Mutating a minibinder against a DUF6154 family protein

The target was a DUF6154 family protein from Bacillaceae, possibly a single domain of it.

Target sequence: MKLVEELYDMYKDHITGDEEDAFIIIEGVLSELSDKDLKTIFNQASCKERYSILLHYLYHEFISLAAEKGLGTTNNEDDQISKNLH

Starting binder: NSLAILPIIIEAGLSAAFIIIVQLERRKLEKEQGGVSKEDIKKIVEEVTKKIREKFKELRKEIEKNYPELLDKLDKAEKRFEKVVKDYKKSL

All structures and binding effects here are computed estimates that only experiments could confirm.

The first trial put alanine in place of Lys28, on the binder's first helix, and was predicted to perform worse than the starting design, which stayed the incumbent. The lysine had hydrogen-bonded to the backbone of target Asp13 and rested against target His14 and Thr16. Alanine, short and nonpolar, kept none of this.

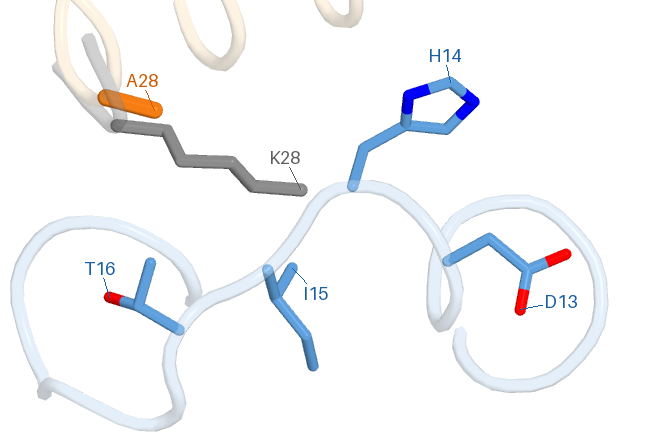
Alanine (new, orange) in place of Lys28 (old, gray), with target Asp13, His14, Ile15 and Thr16 (blue). The close-ups each come from a single predicted structure, whose polar contacts are dashed; the description keeps to bonds found in a majority of the models.

With glycine in place of Ala17 and methionine in place of Ile20, the binder was expected to bind far less tightly than the incumbent. Ile20 had packed against target Tyr11, Ile25 and Gly28, while Ala17 grazed that tyrosine. The variant had no reliable pose, leaving the cause unclear.

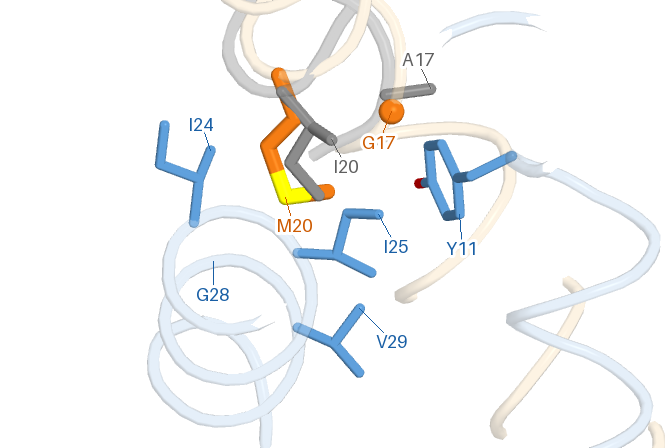
Met20 and Gly17 with target Tyr11, Ile24, Ile25, Gly28 and Val29.

Next came glutamate in place of Leu6, leucine in place of Ile9, glutamine in place of Ile21 and isoleucine in place of Lys28. Per the model, these probably lowered affinity. Leu9 kept its contact with target Leu3, but the new glutamate sat beside the target's own Glu6, inviting repulsion. Gln21 lost target His14, and Ile28 could not replace the lysine's hydrogen bond.

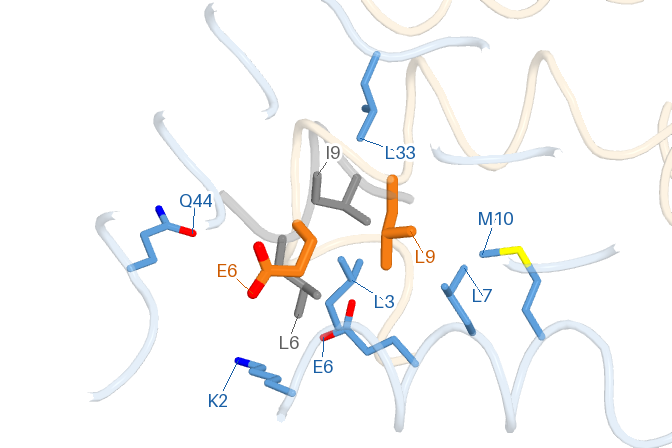
Leu9 and Glu6 with target residues including Leu3, Glu6 and Leu7.

A mutant with lysine in place of Leu14, serine in place of Ala16, lysine in place of Arg80 and alanine in place of Val84 honestly looked like a step backward in the predictions. The contacts did not explain it. Ser16 still touched target Glu32, Lys80 on the third helix kept the salt bridge to that residue, and the other positions had no steady contact before or after.

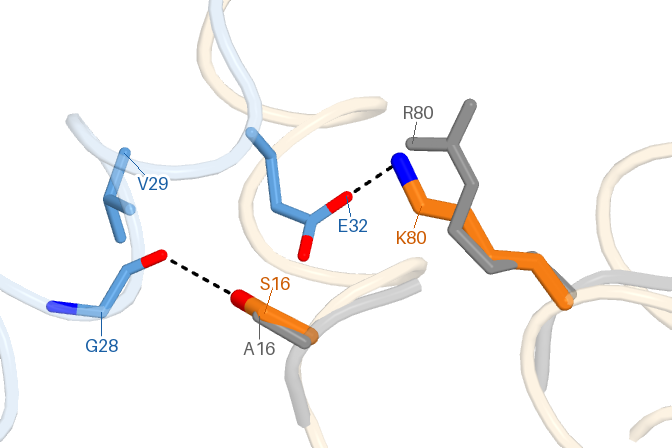
Ser16 and Lys80 with target Gly28, Val29 and Glu32.

Glutamate in place of Lys31 was predicted to perform worse against the target. The lysine had hydrogen-bonded to target Thr16 and formed a salt bridge with target Asp18, both in a loop. Glutamate lost these and put two negative charges together, the likely reason.

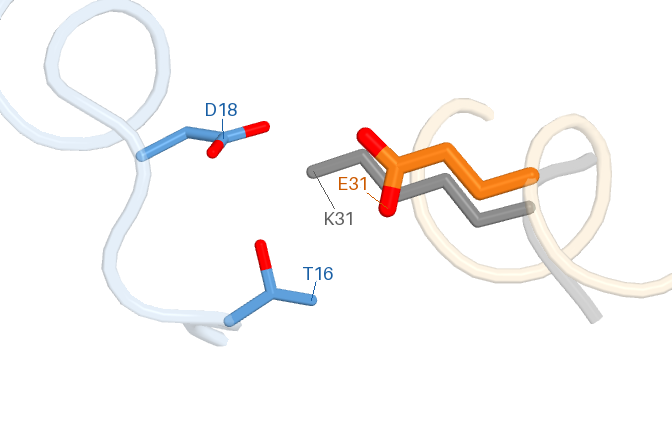
Glu31 with target Thr16 and Asp18.

The variant with glycine in place of Ala12 was expected to bind more tightly, and became the incumbent. Alanine had pressed on target Leu33, whereas glycine only brushed target Val29, Glu32 and Leu33. Binder Ser15 took over from Ala16 against target Glu32. Removing a methyl group may have let the helix settle more comfortably.

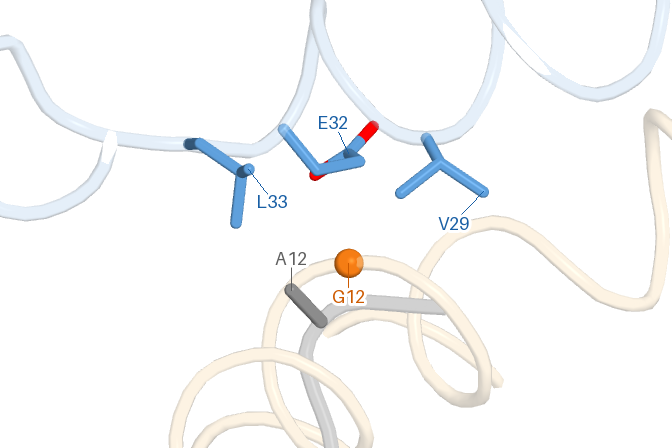
Gly12 with target Val29, Glu32 and Leu33.

Asparagine in place of Gly12, with methionine in place of Leu24, sharply lowered the modelled affinity. Leu24 had nestled among target His14, Asp21, Ile24 and Ile25. Crowding at position 12 was plausible, but no dependable pose emerged to separate the mutations' effects.

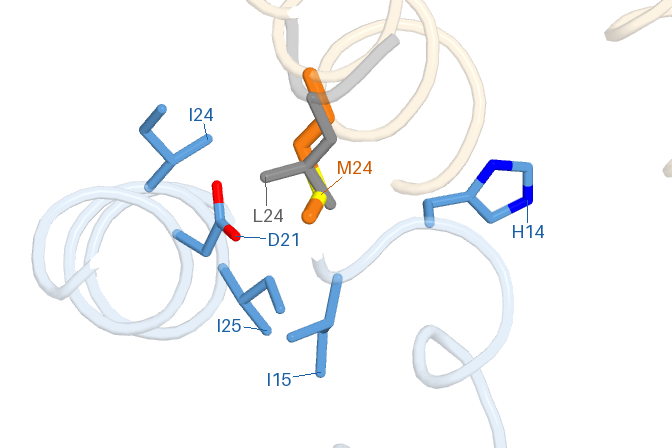
Met24 with target His14, Ile15, Asp21, Ile24 and Ile25.

Serine in place of Glu11, valine in place of Ile21, glutamine in place of Glu25 and arginine in place of Lys31 looked like a setback in the model. Ser11 removed a negative charge near target Asp37, and Val21 kept its packing. However, Gln25 lost the hydrogen bond to target His14, Arg31 only skimmed the lysine's former partners, and binder Lys28 let go of the target. Those losses probably outweighed any relief.

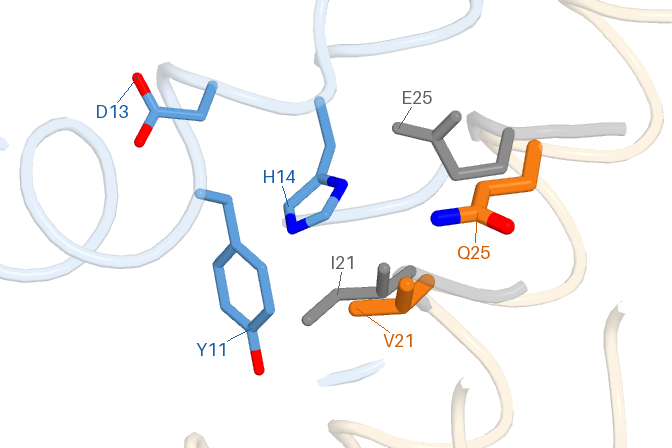
Val21 and Gln25 with target Tyr11, Asp13 and His14.

The next trial combined valine in place of Ile8, phenylalanine in place of Ala17, asparagine in place of Lys28 and, on the second helix, histidine in place of Lys51. Predicted performance fell far below the incumbent's. Ile8 had packed against target Leu3, Leu33, Asp37, Thr40 and Ile41, and Lys51 had hydrogen-bonded to target His14. Without a trustworthy pose, no single mutation could be blamed.

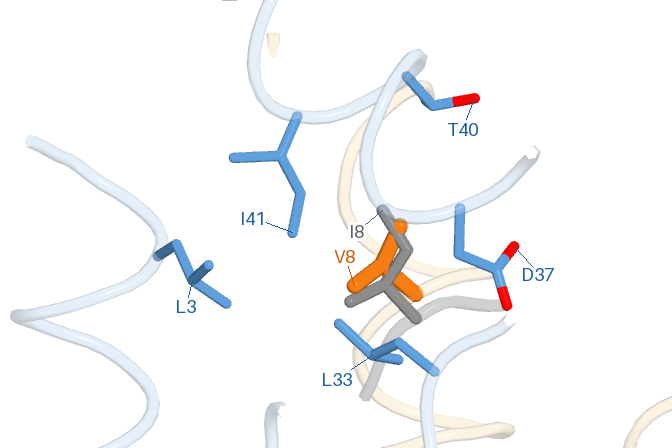
Val8 with target Leu3, Leu33, Asp37, Thr40 and Ile41.

With isoleucine in place of Ala17 alone, the binder was expected to bind much less tightly. The larger side chain gained packing on target Met10 and Tyr11, but binder Gly13 lost its backbone hydrogen bond to that tyrosine, and binder Ile5 and Ile9 lost contact with target Lys2 and Glu6. The added bulk seemed to have shifted the helix.

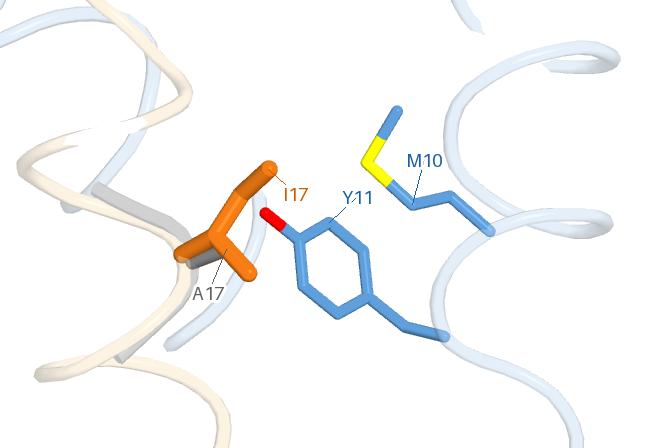
Ile17 with target Met10 and Tyr11.

Glutamate in place of Ala4, methionine in place of Gly12, arginine in place of Gln23 and histidine in place of Lys28 probably cut affinity steeply, per the model. Glu4 and His28 gained hydrogen bonds to target Gln44 and Asp21 respectively, and Arg23 bridged to target Glu27. But Met12 occupied space against target Leu3, Val29 and Leu33, while binder Ile8 lost Leu33 and Ser15 lost target Glu32. The methionine may have acted as a wedge.

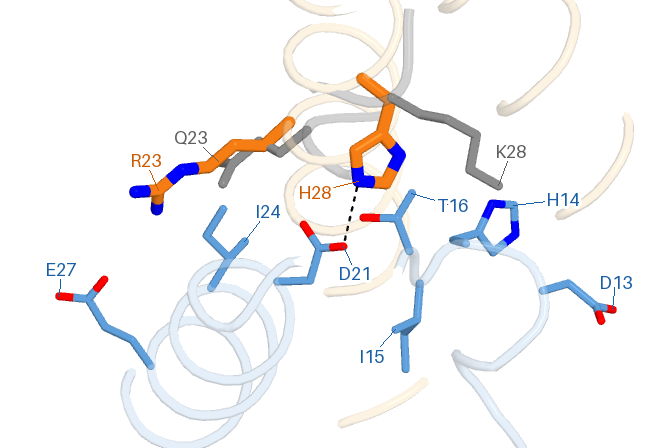
His28 and Arg23 with target residues including Thr16, Asp21, Ile24 and Glu27.

Leucine in place of Ile8, with alanine in place of Gly12, looked like a step backward in the predictions. Alanine pressed on target Val29 and Leu33, and Leu8 held target Asp37 and Ile41 but missed Leu3, Leu33 and Thr40. This fitted the earlier preference for glycine.

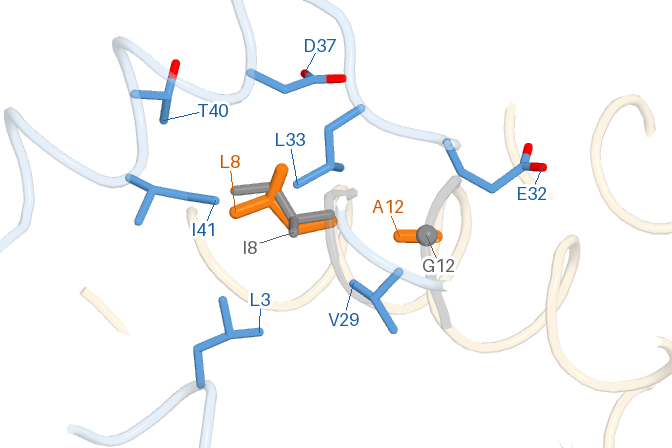
Leu8 and Ala12 with target residues including Val29, Leu33, Asp37 and Ile41.

A variant with asparagine in place of Pro7, leucine in place of Ile8, glutamate in place of Gln23 and arginine in place of Val84 was predicted to outperform the incumbent, and replaced it. Asn7 gained a hydrogen bond to target Asp37, and Arg84 a salt bridge to target Glu32. Glu23 stayed against target Ile24. With Gly12 present, Leu8 kept all the isoleucine's contacts. The new polar links may have helped, though neither was tested alone.

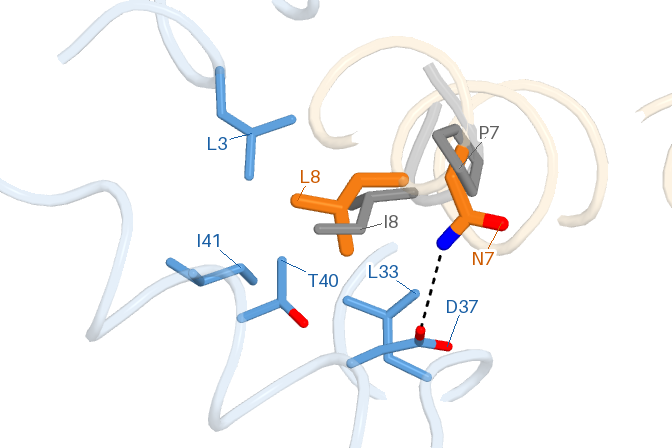
Leu8 and Asn7 with target Leu3, Leu33, Asp37, Thr40 and Ile41.

With serine in place of Gly13, aspartate in place of Ser15, methionine in place of Lys31 and isoleucine in place of Arg80, binding was expected to be far weaker. Ser13 preserved the backbone hydrogen bond to target Tyr11. However, Met31 and Ile80 gave up salt bridges to target Asp18 and Glu32 respectively, and Asp15 lost contact with Glu32. The changes in charge probably suited this acidic surface poorly.

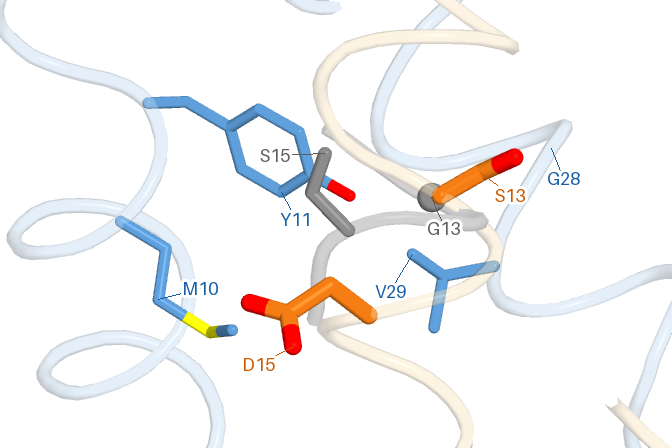
Ser13 and Asp15 with target Met10, Tyr11, Gly28 and Val29, the old binder laid onto the new pose.

Valine in place of Ile5, serine in place of Ile21, proline in place of Glu25 and glutamine in place of Arg84 greatly reduced the computed affinity. The smaller Val5 and Ser21 lost target Leu3 and Tyr11 respectively, and neutral Gln84 lost the salt bridge. Pro25 dropped the hydrogen bond to target His14 and may also have strained the helix.

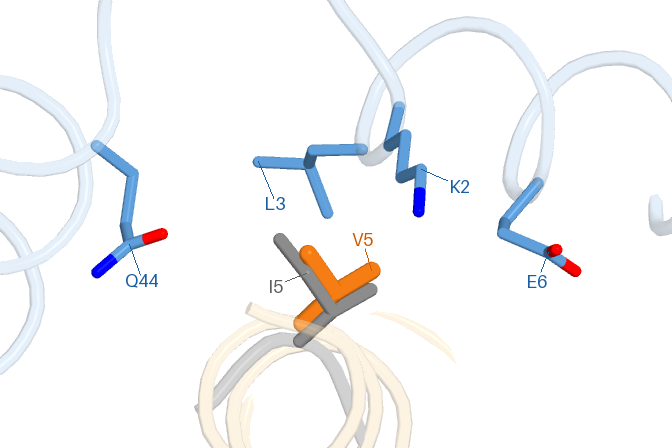
Val5 with target Lys2, Leu3, Glu6 and Gln44.

Asparagine in place of Glu11, with valine in place of Ile20, looked like an improvement in the model and became the incumbent. Asn11 turned a like-charge encounter with target Asp37 into a hydrogen bond. Val20 kept the isoleucine's contacts, while binder Ala16 reached target Val29 and Ala17 gained a backbone hydrogen bond to target Tyr11. Less repulsion and a closer fit could both have contributed.

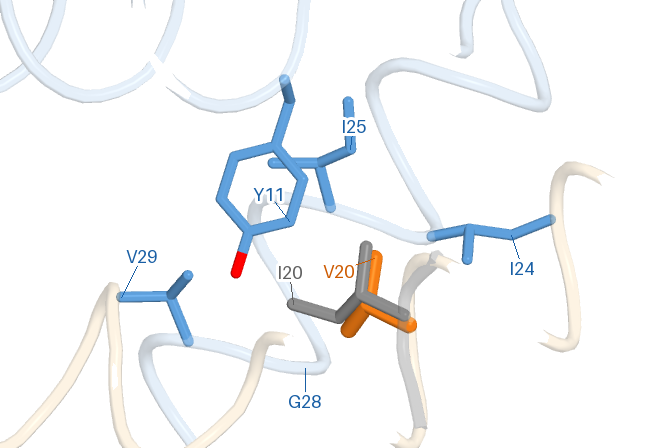
Val20 with target Tyr11, Ile24, Ile25, Gly28 and Val29.

Methionine in place of Ile21, with leucine in place of Lys89, was predicted to perform on par with the incumbent, which stayed. Met21 kept target Tyr11 and His14 and added Met10, to no evident benefit. Position 89, on the third helix, made no steady contact either way.

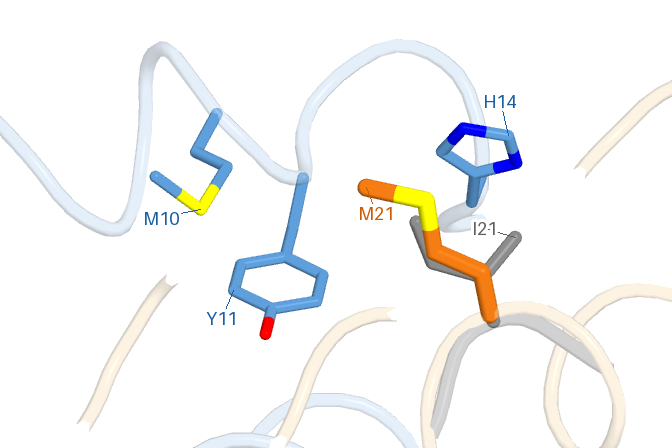
Met21 with target Met10, Tyr11 and His14.

A variant with glycine in place of Asn7, valine in place of Ile9, valine in place of Ala17 and arginine in place of Glu23 was expected to bind about as well as the incumbent and was not kept. Asn7 had by now only grazed target Asp37, so there was little to lose. Val9 kept target Glu6 but lost Leu7, Val17 traded the backbone hydrogen bond for packing on target Tyr11, and Arg23 still lay against target Ile24.

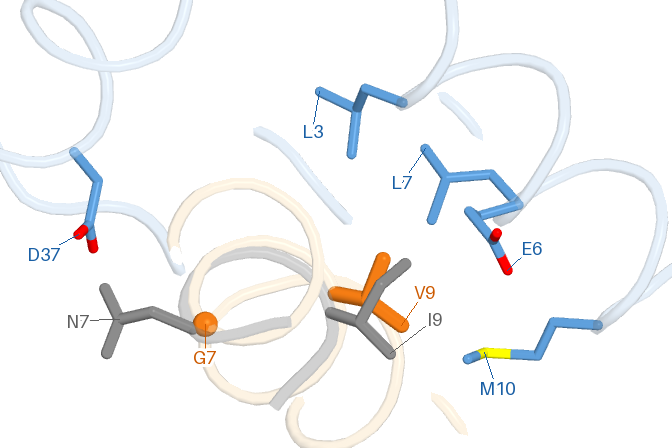
Val9 and Gly7 with target Leu3, Glu6, Leu7, Met10 and Asp37.

Lysine in place of Asn7, phenylalanine in place of Gly12, glycine in place of Val20 and asparagine in place of Glu23 probably lowered affinity drastically, per the model. No credible pose was found. A ring at cramped position 12 and the loss of Val20's hydrophobic packing were both reasonable suspects.

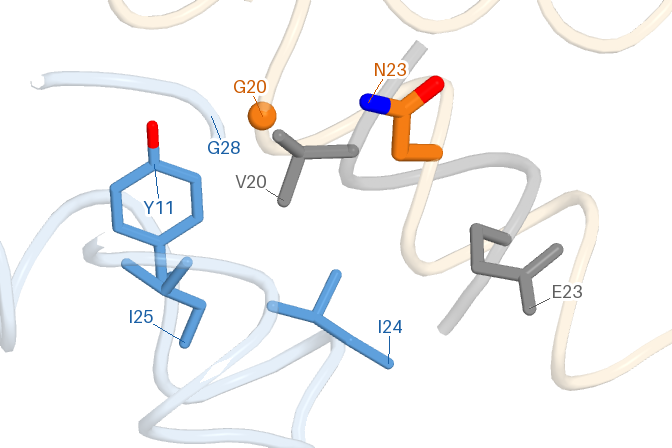
Gly20 and Asn23 with target Tyr11, Ile24, Ile25 and Gly28.

The best design carried Asn7, Leu8, Asn11, Gly12, Val20, Glu23 and Arg84. It was predicted to bind far better than the starting design, with a confidently modelled interface.

Best binder: NSLAILNLIINGGLSAAFIVIVELERRKLEKEQGGVSKEDIKKIVEEVTKKIREKFKELRKEIEKNYPELLDKLDKAEKRFEKRVKDYKKSL

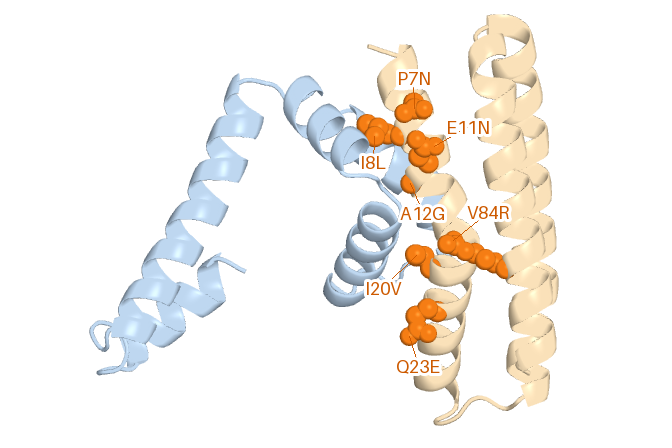
The whole final complex, with the target pale blue, the binder pale orange and side chains that differ from the start as orange spheres.

For this target, the predictions favored a first helix lying close to the surface. That meant glycine at binder position 12, facing target Val29 and Leu33, and small residues at 13 and 17, whose backbones hydrogen-bonded to target Tyr11. Medium-sized hydrophobic side chains carried the packing: leucine or isoleucine at 8 against target Leu3, Leu33 and Ile41, valine at 20 against Tyr11 and Ile25, isoleucine or methionine at 21 against Tyr11 and His14, and leucine at 24 against Ile24 and Ile25.

Around these, the predictions favored polar partners: neutral Asn11 for target Asp37, Glu25 for target His14, Lys28 and Lys31 along the target's loop at Thr16 and Asp18, and Arg84 for target Glu32. Binder Arg27, never mutated, bridged to target Asp18, Glu20 and Asp21. They disfavored any side chain tried at 12, anything bulkier than valine at 17, and negative charges beside the target's acidic residues, while extra contacts alone did not guarantee a gain.